Designing a minibinder against TusB

The surface this binder covers on TusB, a sulfurtransferase complex subunit from Nitrospirota, is a largely hydrophobic patch formed by a helix and its neighboring strands, with lysines and acidic residues around the rim. The binder has 94 residues and lays its third and fourth helices across the patch. All structures and outcomes here are model predictions rather than experimental results.

The target sequence is: MKRILHILKRKDDAGAVEVIRAQAESNEVTVLLIQEAVDLELQGMKAKVVALAEDAKNQKAFHPQIGYKEMLDYILDSETVVTW

The starting binder is: SNKEKEIESAKKLLDAIKAYKDAVKNGDDDAEDKLSDLKSAGKDYRKHNDGALADILTRMHDSIVEKADSLSREELVSDLDDLERFLEYIMKNQ

The predicted pose of the binder on its target:
Amino acid sequence: MKRILHILKRKDDAGAVEVIRAQAESNEVTVLLIQEAVDLELQGMKAKVVALAEDAKNQKAFHPQIGYKEMLDYILDSETVVTW
Amino acid sequence: SNKEKEIESAKKLLDAIKAYKDAVKNGDDDAEDKLSDLKSAGKDYRKHNDGALADILTRMHDSIVEKADSLSREELVSDLDDLERFLEYIMKNQ
């Protein structure tokens, strides 16, 4: 079991979502939504999903919002960081 | 080479972050000069570095630069330290 951070910036990257979903079954996965992805609703996923508050200012968020300080904690604490 | 420019621009940005952080900590008279250097180094970094982490770093950098006059000394030093640590992470993992 690994601590994996996935950073997702596009709303329409279904391939990335499928990979993340599969990894979440056997790893400790966190998903950070940035840019256009901040208002994406991820359902049926065994992952902690957060959105970057700087990018979510004018949108309703389905997931908790975090600032740069908490984001950095996730990045530095993760064994693997994957960007899409 | 493109790789040399990536490395050089990252090193210059890291040095500029450290210099501005130290100037802010010490209340140095040249803090505004160091802020100007930081702005320039960030623009140069963006020209030569891409990808999601570089994008986040440059947005974080620009946010700190924009807010520099409104943050307390302690808040600004803390944000610059975070920026420094993030860039060091990116450089170590590229």
């Amino acid at each position: 079991m690994k601590r994996i951070l996935h950073i997702l910036k596009r709303k329409d990257d279904a391939g990335a979502v499928e990979v993340i979903r599969a990894q979440a079954e056997s790893n400790e996965v966190t998903v950070l939504l940035i840019q256009e992805a901040v208002d994406l609703e991820l359902q049926g996923m065994k992952a902690k999903v957060v959105a970057l508050a700087e990018d979510a200012k004018n949108q309703k968020a389905f997931h908790p919002q975090i600032g740069y300080k908490e984001m950095l904690d996730y990045i530095l604490d993760s064994e693997t960081v994957v960007t899409w | 080479s493109n790789k040399e420019k990536e490395i050089e621009s990252a090193k210059k940005l890291l040095d500029a972050i450290k210099a501005y952080k130290d100037a802010v900590k010490n209340g140095d008279d040249d803090a505004e000069d160091k802020l100007s250097d930081l702005k320039s180094a960030g623009k140069d970094y963006r020209k030569h570095n891409d990808g999601a982490l570089a994008d986040i770093l440059t947005r974080m950098h620009d946010s700190i630069v924009e807010k520099a006059d409104s943050l307390s000394r302690e808040e600004l030093v803390s944000d610059l330290d975070d920026l420094e640590r993030f860039l060091e992470y990116i450089m170590k993992n590229q």

At the start, binder residues Ile56, Met60, Phe86 and Tyr89 cover the target helix bearing Tyr68, Met71, Leu72, Ile75 and Leu76. At the rim, the binder's Arg59 pairs with target Asp55, while its Ser78, Asp79 and Asp82 gather around target Lys69. Each round mutates the best design so far, called the reference, and is compared with it. Mutations carry forward only when they produce a new reference.

How does binder Ser78 to Asn compare with the starting reference? Predicted binding is about the same. The serine on helix 4 hydrogen-bonds to target Lys69, whereas asparagine finds no lasting partner, and the salt bridge from binder Asp79 to that lysine also disappears. These links seem to be dispensable.

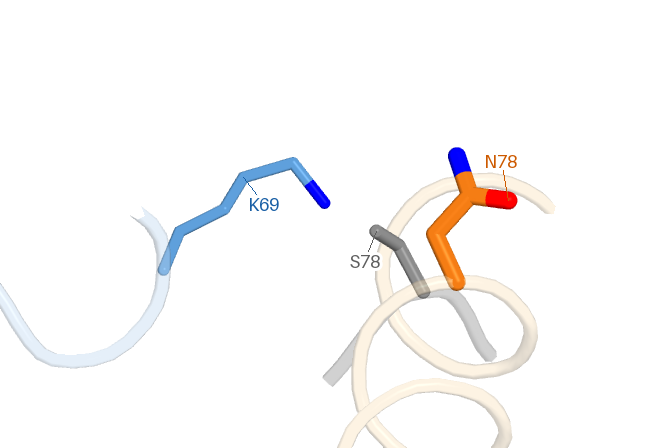
Binder Ser78 to Asn beside target Lys69, with the old side chain in gray, the new one in orange and the target in blue. Dashes in these pictures mark polar contacts in a single prediction; some don't hold up in repeat predictions, and the text doesn't count them.

Do Ala52 to Tyr and Leu53 to Val, on helix 3, improve binding, or are they a liability? They are predicted to be a serious liability. Both original residues rest on target Thr83. Tyrosine also reaches target Ile7, Lys9, Ile34 and Trp84, with hydrogen bonds to the backbone of Lys9 and Trp84, while the shorter valine only grazes Thr83. The added contacts are no guarantee of a better fit, and either mutation could be responsible.

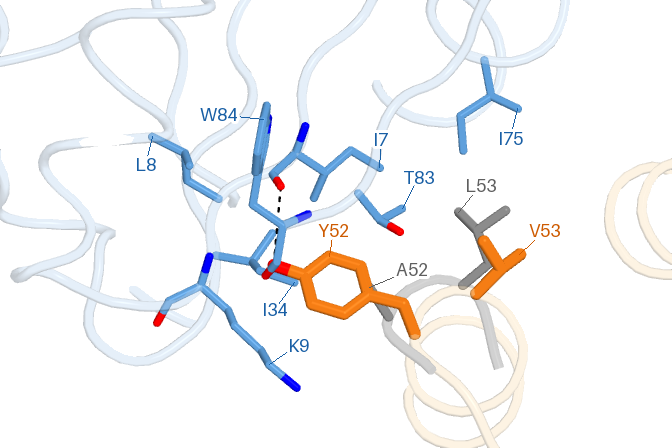
Binder Ala52 to Tyr and Leu53 to Val, with target Ile7, Lys9, Ile34, Thr83 and Trp84.

Does Asp79 to Asn make the binder stick better? No, modelled binding stays roughly where it was. The neutral amide gives up the salt bridge to target Lys69 and makes no stable contact in its place. Nearby binder Asp82 may supply enough negative charge.

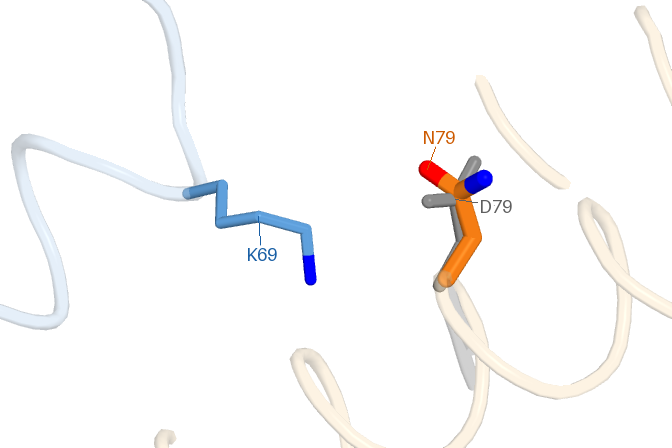
Binder Asp79 to Asn, with target Lys69.

Do Asp82 to Glu and Tyr89 to Val, on helix 4, improve recognition of the target? No, predicted recognition worsens sharply. Glutamate stays against target Leu72 but loses the salt bridge to target Lys69, and binder Ser78 and Asp79 let go of that lysine too. Valine keeps target Ile75 but no longer reaches Leu76. Both the polar network and the hydrophobic cover shrink, so their costs cannot be separated.

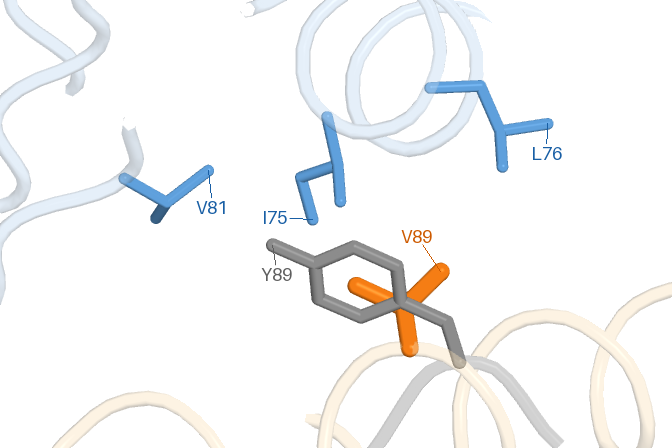
Binder Tyr89 to Val, with target Ile75, Leu76 and Val81.

Do the binder mutations Leu53 to Glu and Asp55 to Glu help or harm? They harm computed binding badly. Glu55 preserves the hydrogen bond to target Gln35, but Glu53 hardly meets target Thr83, where leucine packed. Binder Ile56 also leaves target Ile34, although binder Met60 gains target Met71. Putting a charge where a hydrophobic side chain sat is a plausible cause.

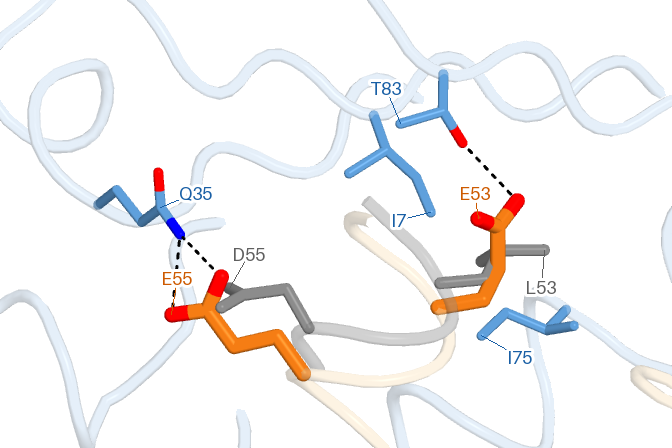
Binder Leu53 to Glu and Asp55 to Glu, with target Ile7, Gln35, Ile75 and Thr83.

Do Met60 to Val and Ser78 to Arg render the binder less effective? Yes, much less, according to the prediction. Valine retains target Tyr68 and adds Leu72, while arginine loses the hydrogen bond to target Lys69. Binder Ser63, Arg85 and Tyr89 gain packing, and binder Asp82 slips off target Leu72. Since losing the serine's bond was tolerated earlier, suspicion falls on the short, branched valine or on arginine's positive charge beside a lysine.

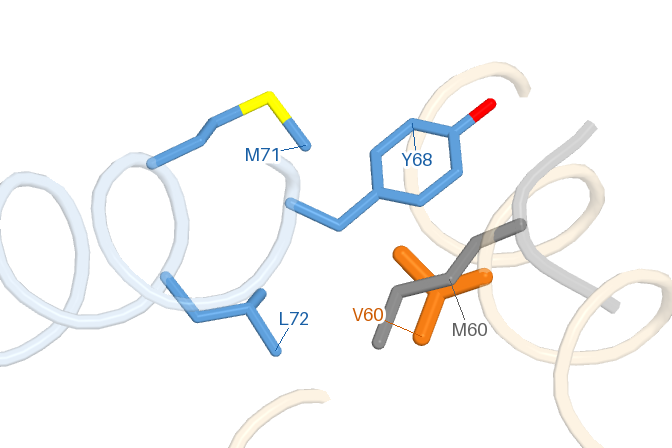
Binder Met60 to Val, with target Tyr68, Met71 and Leu72.

What should we expect from Asp82 to Tyr? Binding is predicted to be impaired relative to the reference. The ring lies against target Lys69 and Leu72 but cannot form aspartate's salt bridge with the lysine. The cost could come from the missing charge or the added bulk.

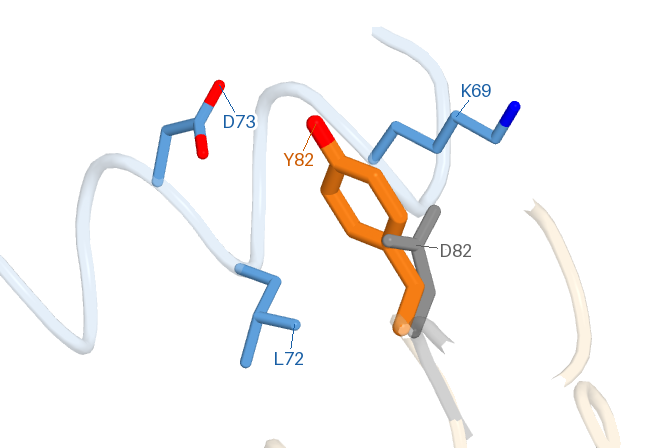
Binder Asp82 to Tyr, with target Lys69, Leu72 and Asp73.

Are Arg85 to Tyr and Phe86 to Leu an improvement or a liability? A liability, the model predicts. Arginine only brushed target Leu72 and Leu76, and tyrosine settles on nothing. Phenylalanine spanned target Met71, Leu72 and Ile75, of which leucine keeps only Leu72. That lost cover seems the likelier cause, and a new salt bridge from binder Asp55 to target Lys9 does not rescue the design.

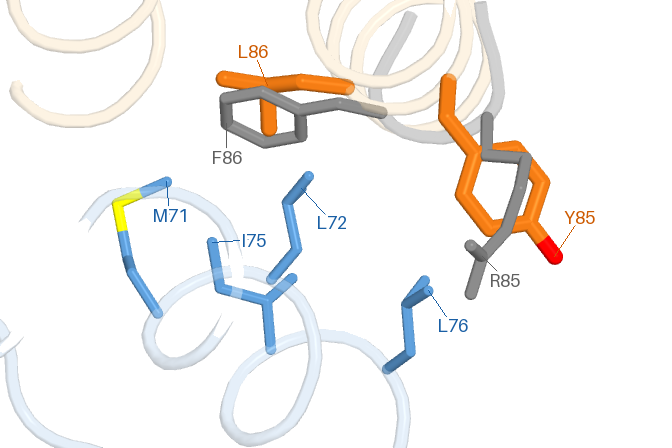
Binder Arg85 to Tyr and Phe86 to Leu, with target Met71, Leu72, Ile75 and Leu76.

Would Leu53 to Arg with Arg59 to Val make the binder stick better? No, predicted binding is far worse. Arg53 trades packing on target Thr83 for a hydrogen bond to the backbone of target Val81. Val59 touches target Leu52 and Glu54 but forfeits the salt bridge to target Asp55. New contacts elsewhere, with target Lys9, Tyr68 and Met71, do not compensate, and either mutation may be at fault.

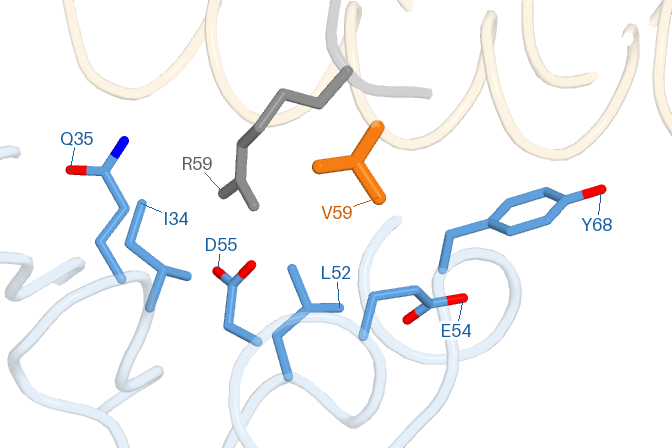
Binder Arg59 to Val, with target Leu52, Glu54, Asp55 and their neighbors.

Do Ala52 to Asp and Tyr89 to Trp confer better recognition? Yes, predicted recognition improves, and this design becomes the reference. Aspartate keeps alanine's contact with target Thr83 and adds a salt bridge to target Lys9. Tryptophan's broader ring covers target Ile75 and Leu76 as before and extends to Val81. Binder Asp55 loses its hydrogen bond to target Gln35. Both mutations look well suited to their surroundings, and neither can take sole credit.

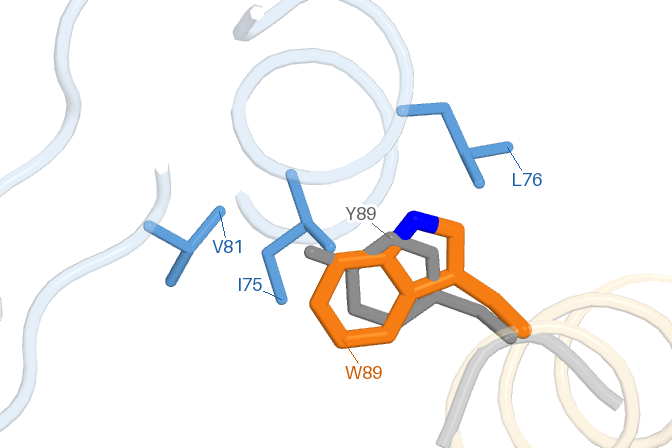
Binder Tyr89 to Trp, with target Ile75, Leu76 and Val81.

Does Ile56 to Leu help or harm? It helps modelled binding and joins the reference. Isoleucine here touches target Ile7, Ile34 and Met71, while leucine holds only Met71, so the contacts do not explain the gain. Leucine generally suits a helix better, which may contribute.

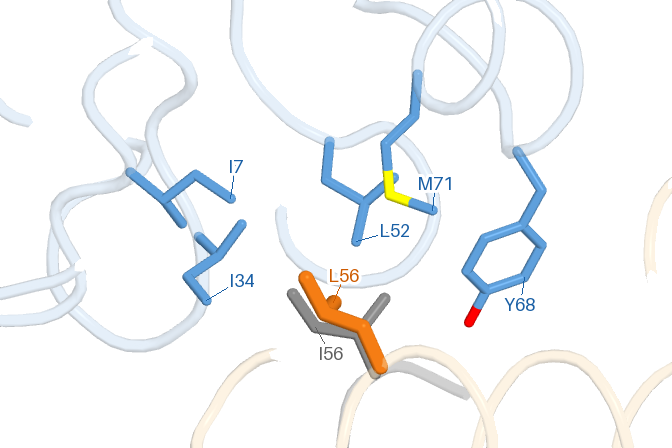
Binder Ile56 to Leu, with target Ile7, Ile34, Leu52, Tyr68 and Met71.

Does binder Asp55 to Asn make the design less effective? No, it is expected to bind about equally well. Neither side chain has a persistent target partner in this setting, which probably leaves the charge with little to do. A new hydrogen bond from binder Asp52 to target Thr83 brings no evident benefit.

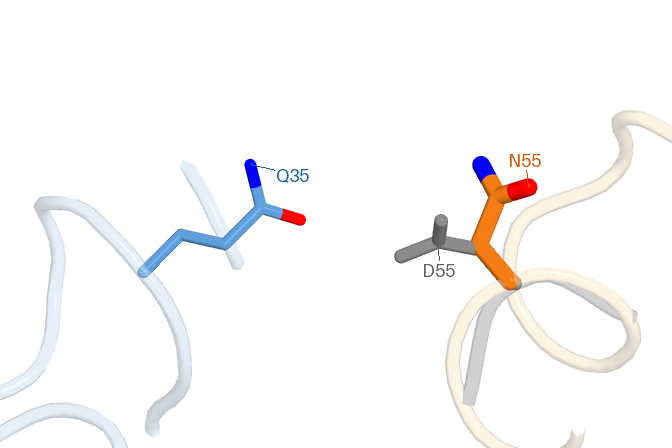
Binder Asp55 to Asn, with target Gln35.

How do Arg59 to Lys and Asp82 to Glu fare against the reference? Computed binding is impaired. The salt bridges to target Asp55 and Lys69 both survive, and glutamate adds packing against Lys69, so the contacts offer no clear reason. Side-chain length and shape may matter even when charge is conserved.

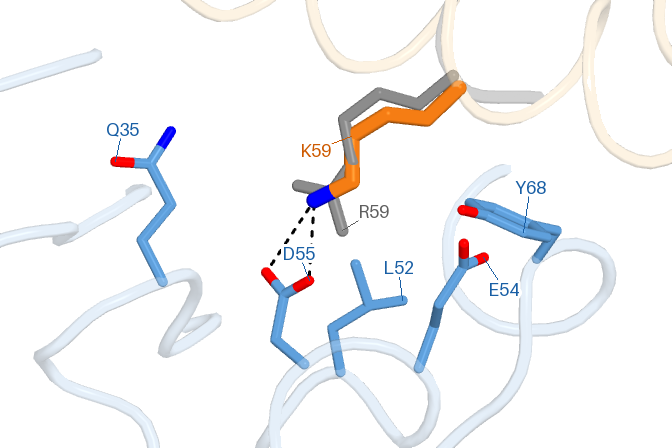
Binder Arg59 to Lys, with target Gln35, Leu52, Glu54, Asp55 and Tyr68.

Do Ser78 to Thr and Trp89 to Tyr improve binding, or are they a liability? Neither, as the prediction is neutral. Threonine only skims target Lys69, losing the hydrogen bond, and tyrosine gives up target Val81 while keeping Ile75 and Leu76. Binder Asp52 gains a hydrogen bond to target Thr83. This hints that Asp52 mattered more than Trp89 in their shared gain, though it is not a clean test. The reference keeps Ser78 and Trp89.

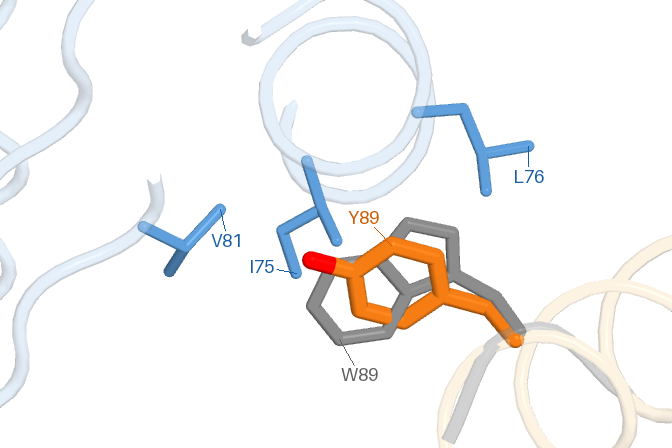
Binder Trp89 to Tyr, with target Ile75, Leu76 and Val81.

Does Met60 to Trp make the binder stick better? Yes, predicted binding improves, giving a new reference. Methionine met only target Tyr68, whereas tryptophan spreads across Tyr68, Lys69, Met71 and Leu72. Binder Ser78 also gains a backbone hydrogen bond with target Lys69. The large ring probably buries hydrophobic surface that methionine left open.

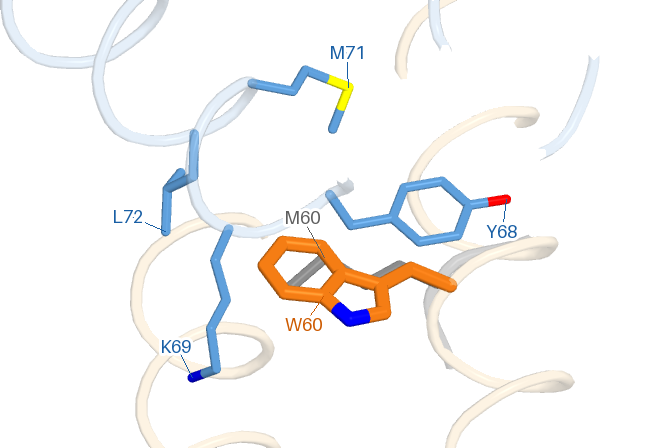
Binder Met60 to Trp, with target Tyr68, Lys69, Met71 and Leu72.

Does Ser78 to Asp improve recognition? No, modelled recognition is essentially unaffected. A salt bridge replaces the hydrogen bonds to target Lys69. With binder Asp79 and Asp82 already pairing with that lysine, another acid may have little to add.

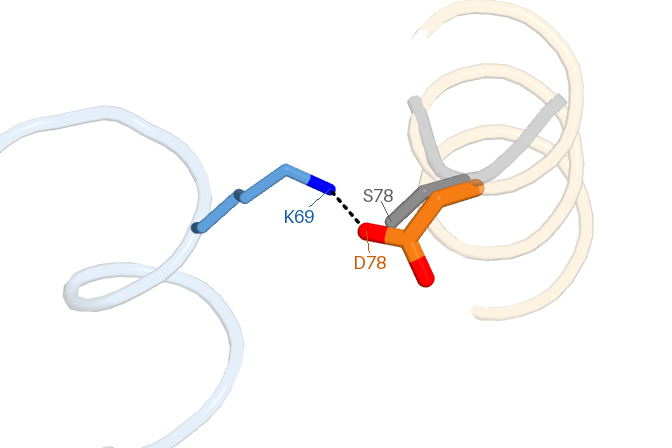
Binder Ser78 to Asp, with target Lys69.

Does Ser63 to Leu, on helix 3, help or harm? Neither, really, in the prediction. Leucine packs against target Tyr68, which serine scarcely reached. Binder Trp60 already contacts that ring, perhaps making more cover redundant.

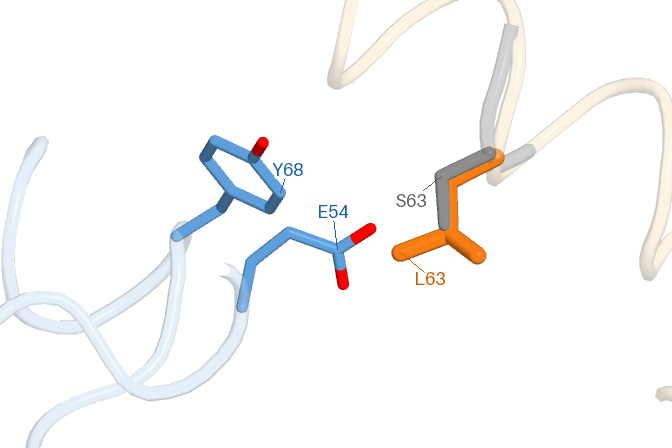
Binder Ser63 to Leu, with target Glu54 and Tyr68.

Does Arg85 to Lys leave the binder less effective? No, predicted binding is much the same. Arginine lightly touches target Leu72 and Leu76, and lysine just brushes Leu72. This looks like a peripheral position, and the charge is preserved.

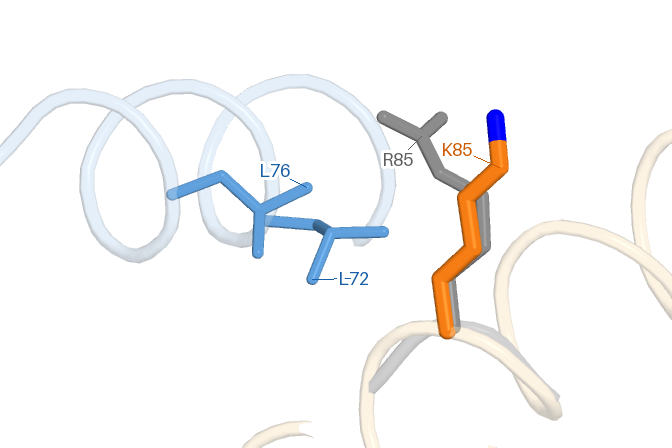
Binder Arg85 to Lys, with target Leu72 and Leu76.

What is the expected effect of Asp82 to Ser? Binding is predicted to be comparable to the reference. Serine touches target Lys69 but loses the salt bridge and the packing on target Leu72, and binder Ser78 loses its backbone hydrogen bond. Since the charge is dispensable here, bulk may better explain the earlier tyrosine result, although the surrounding design has changed.

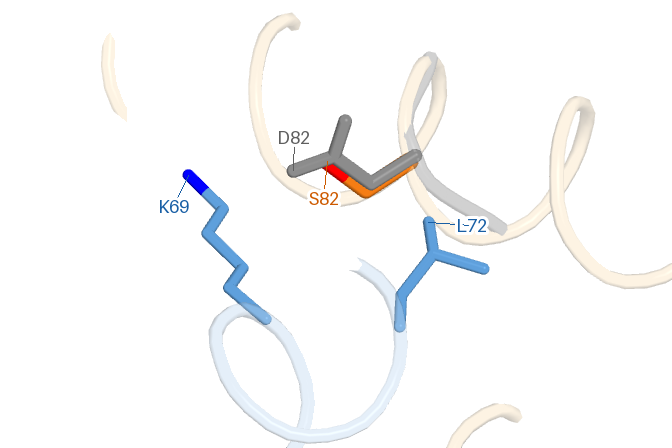
Binder Asp82 to Ser, with target Lys69 and Leu72.

The best design overall carries Ala52 to Asp, Ile56 to Leu, Met60 to Trp and Tyr89 to Trp. It is predicted to bind far better than the start, with a confidently modelled interface.

Its sequence is: SNKEKEIESAKKLLDAIKAYKDAVKNGDDDAEDKLSDLKSAGKDYRKHNDGDLADLLTRWHDSIVEKADSLSREELVSDLDDLERFLEWIMKNQ

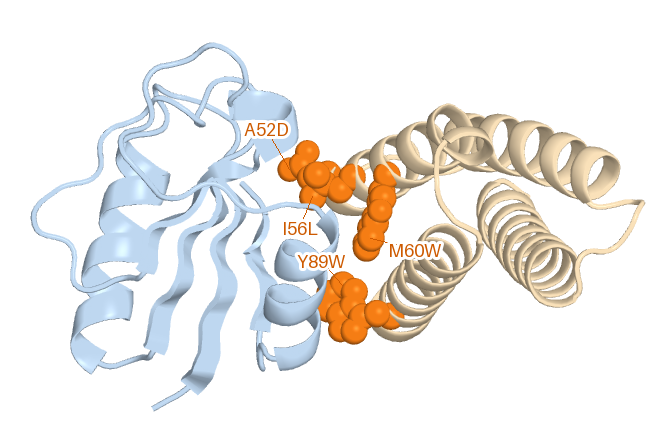
The final complex, with the target in pale blue, the binder in pale orange and the side chains that differ from the start as orange spheres.

Against TusB, the predictions favor broad hydrophobic cover of the target from Tyr68 to Leu76. On the binder, that means tryptophan at 60, phenylalanine at 86, tryptophan or tyrosine at 89, and leucine at 56, which meets target Ile34 and Met71 in the final model. They also favor binder Leu53 against target Thr83, binder Asp52 paired with target Lys9, and binder Arg59 paired with target Asp55, although the evidence for these, as for positions 86 and 89, comes from combined mutations.

Around target Lys69, small polar or acidic residues at binder positions 78, 79 and 82 suffice in the models, and no single link appears essential. The predictions argue against a bulky residue at 82 and, less directly, against replacing Leu53 or Arg59 or shrinking positions 60, 86 and 89 to smaller aliphatic side chains.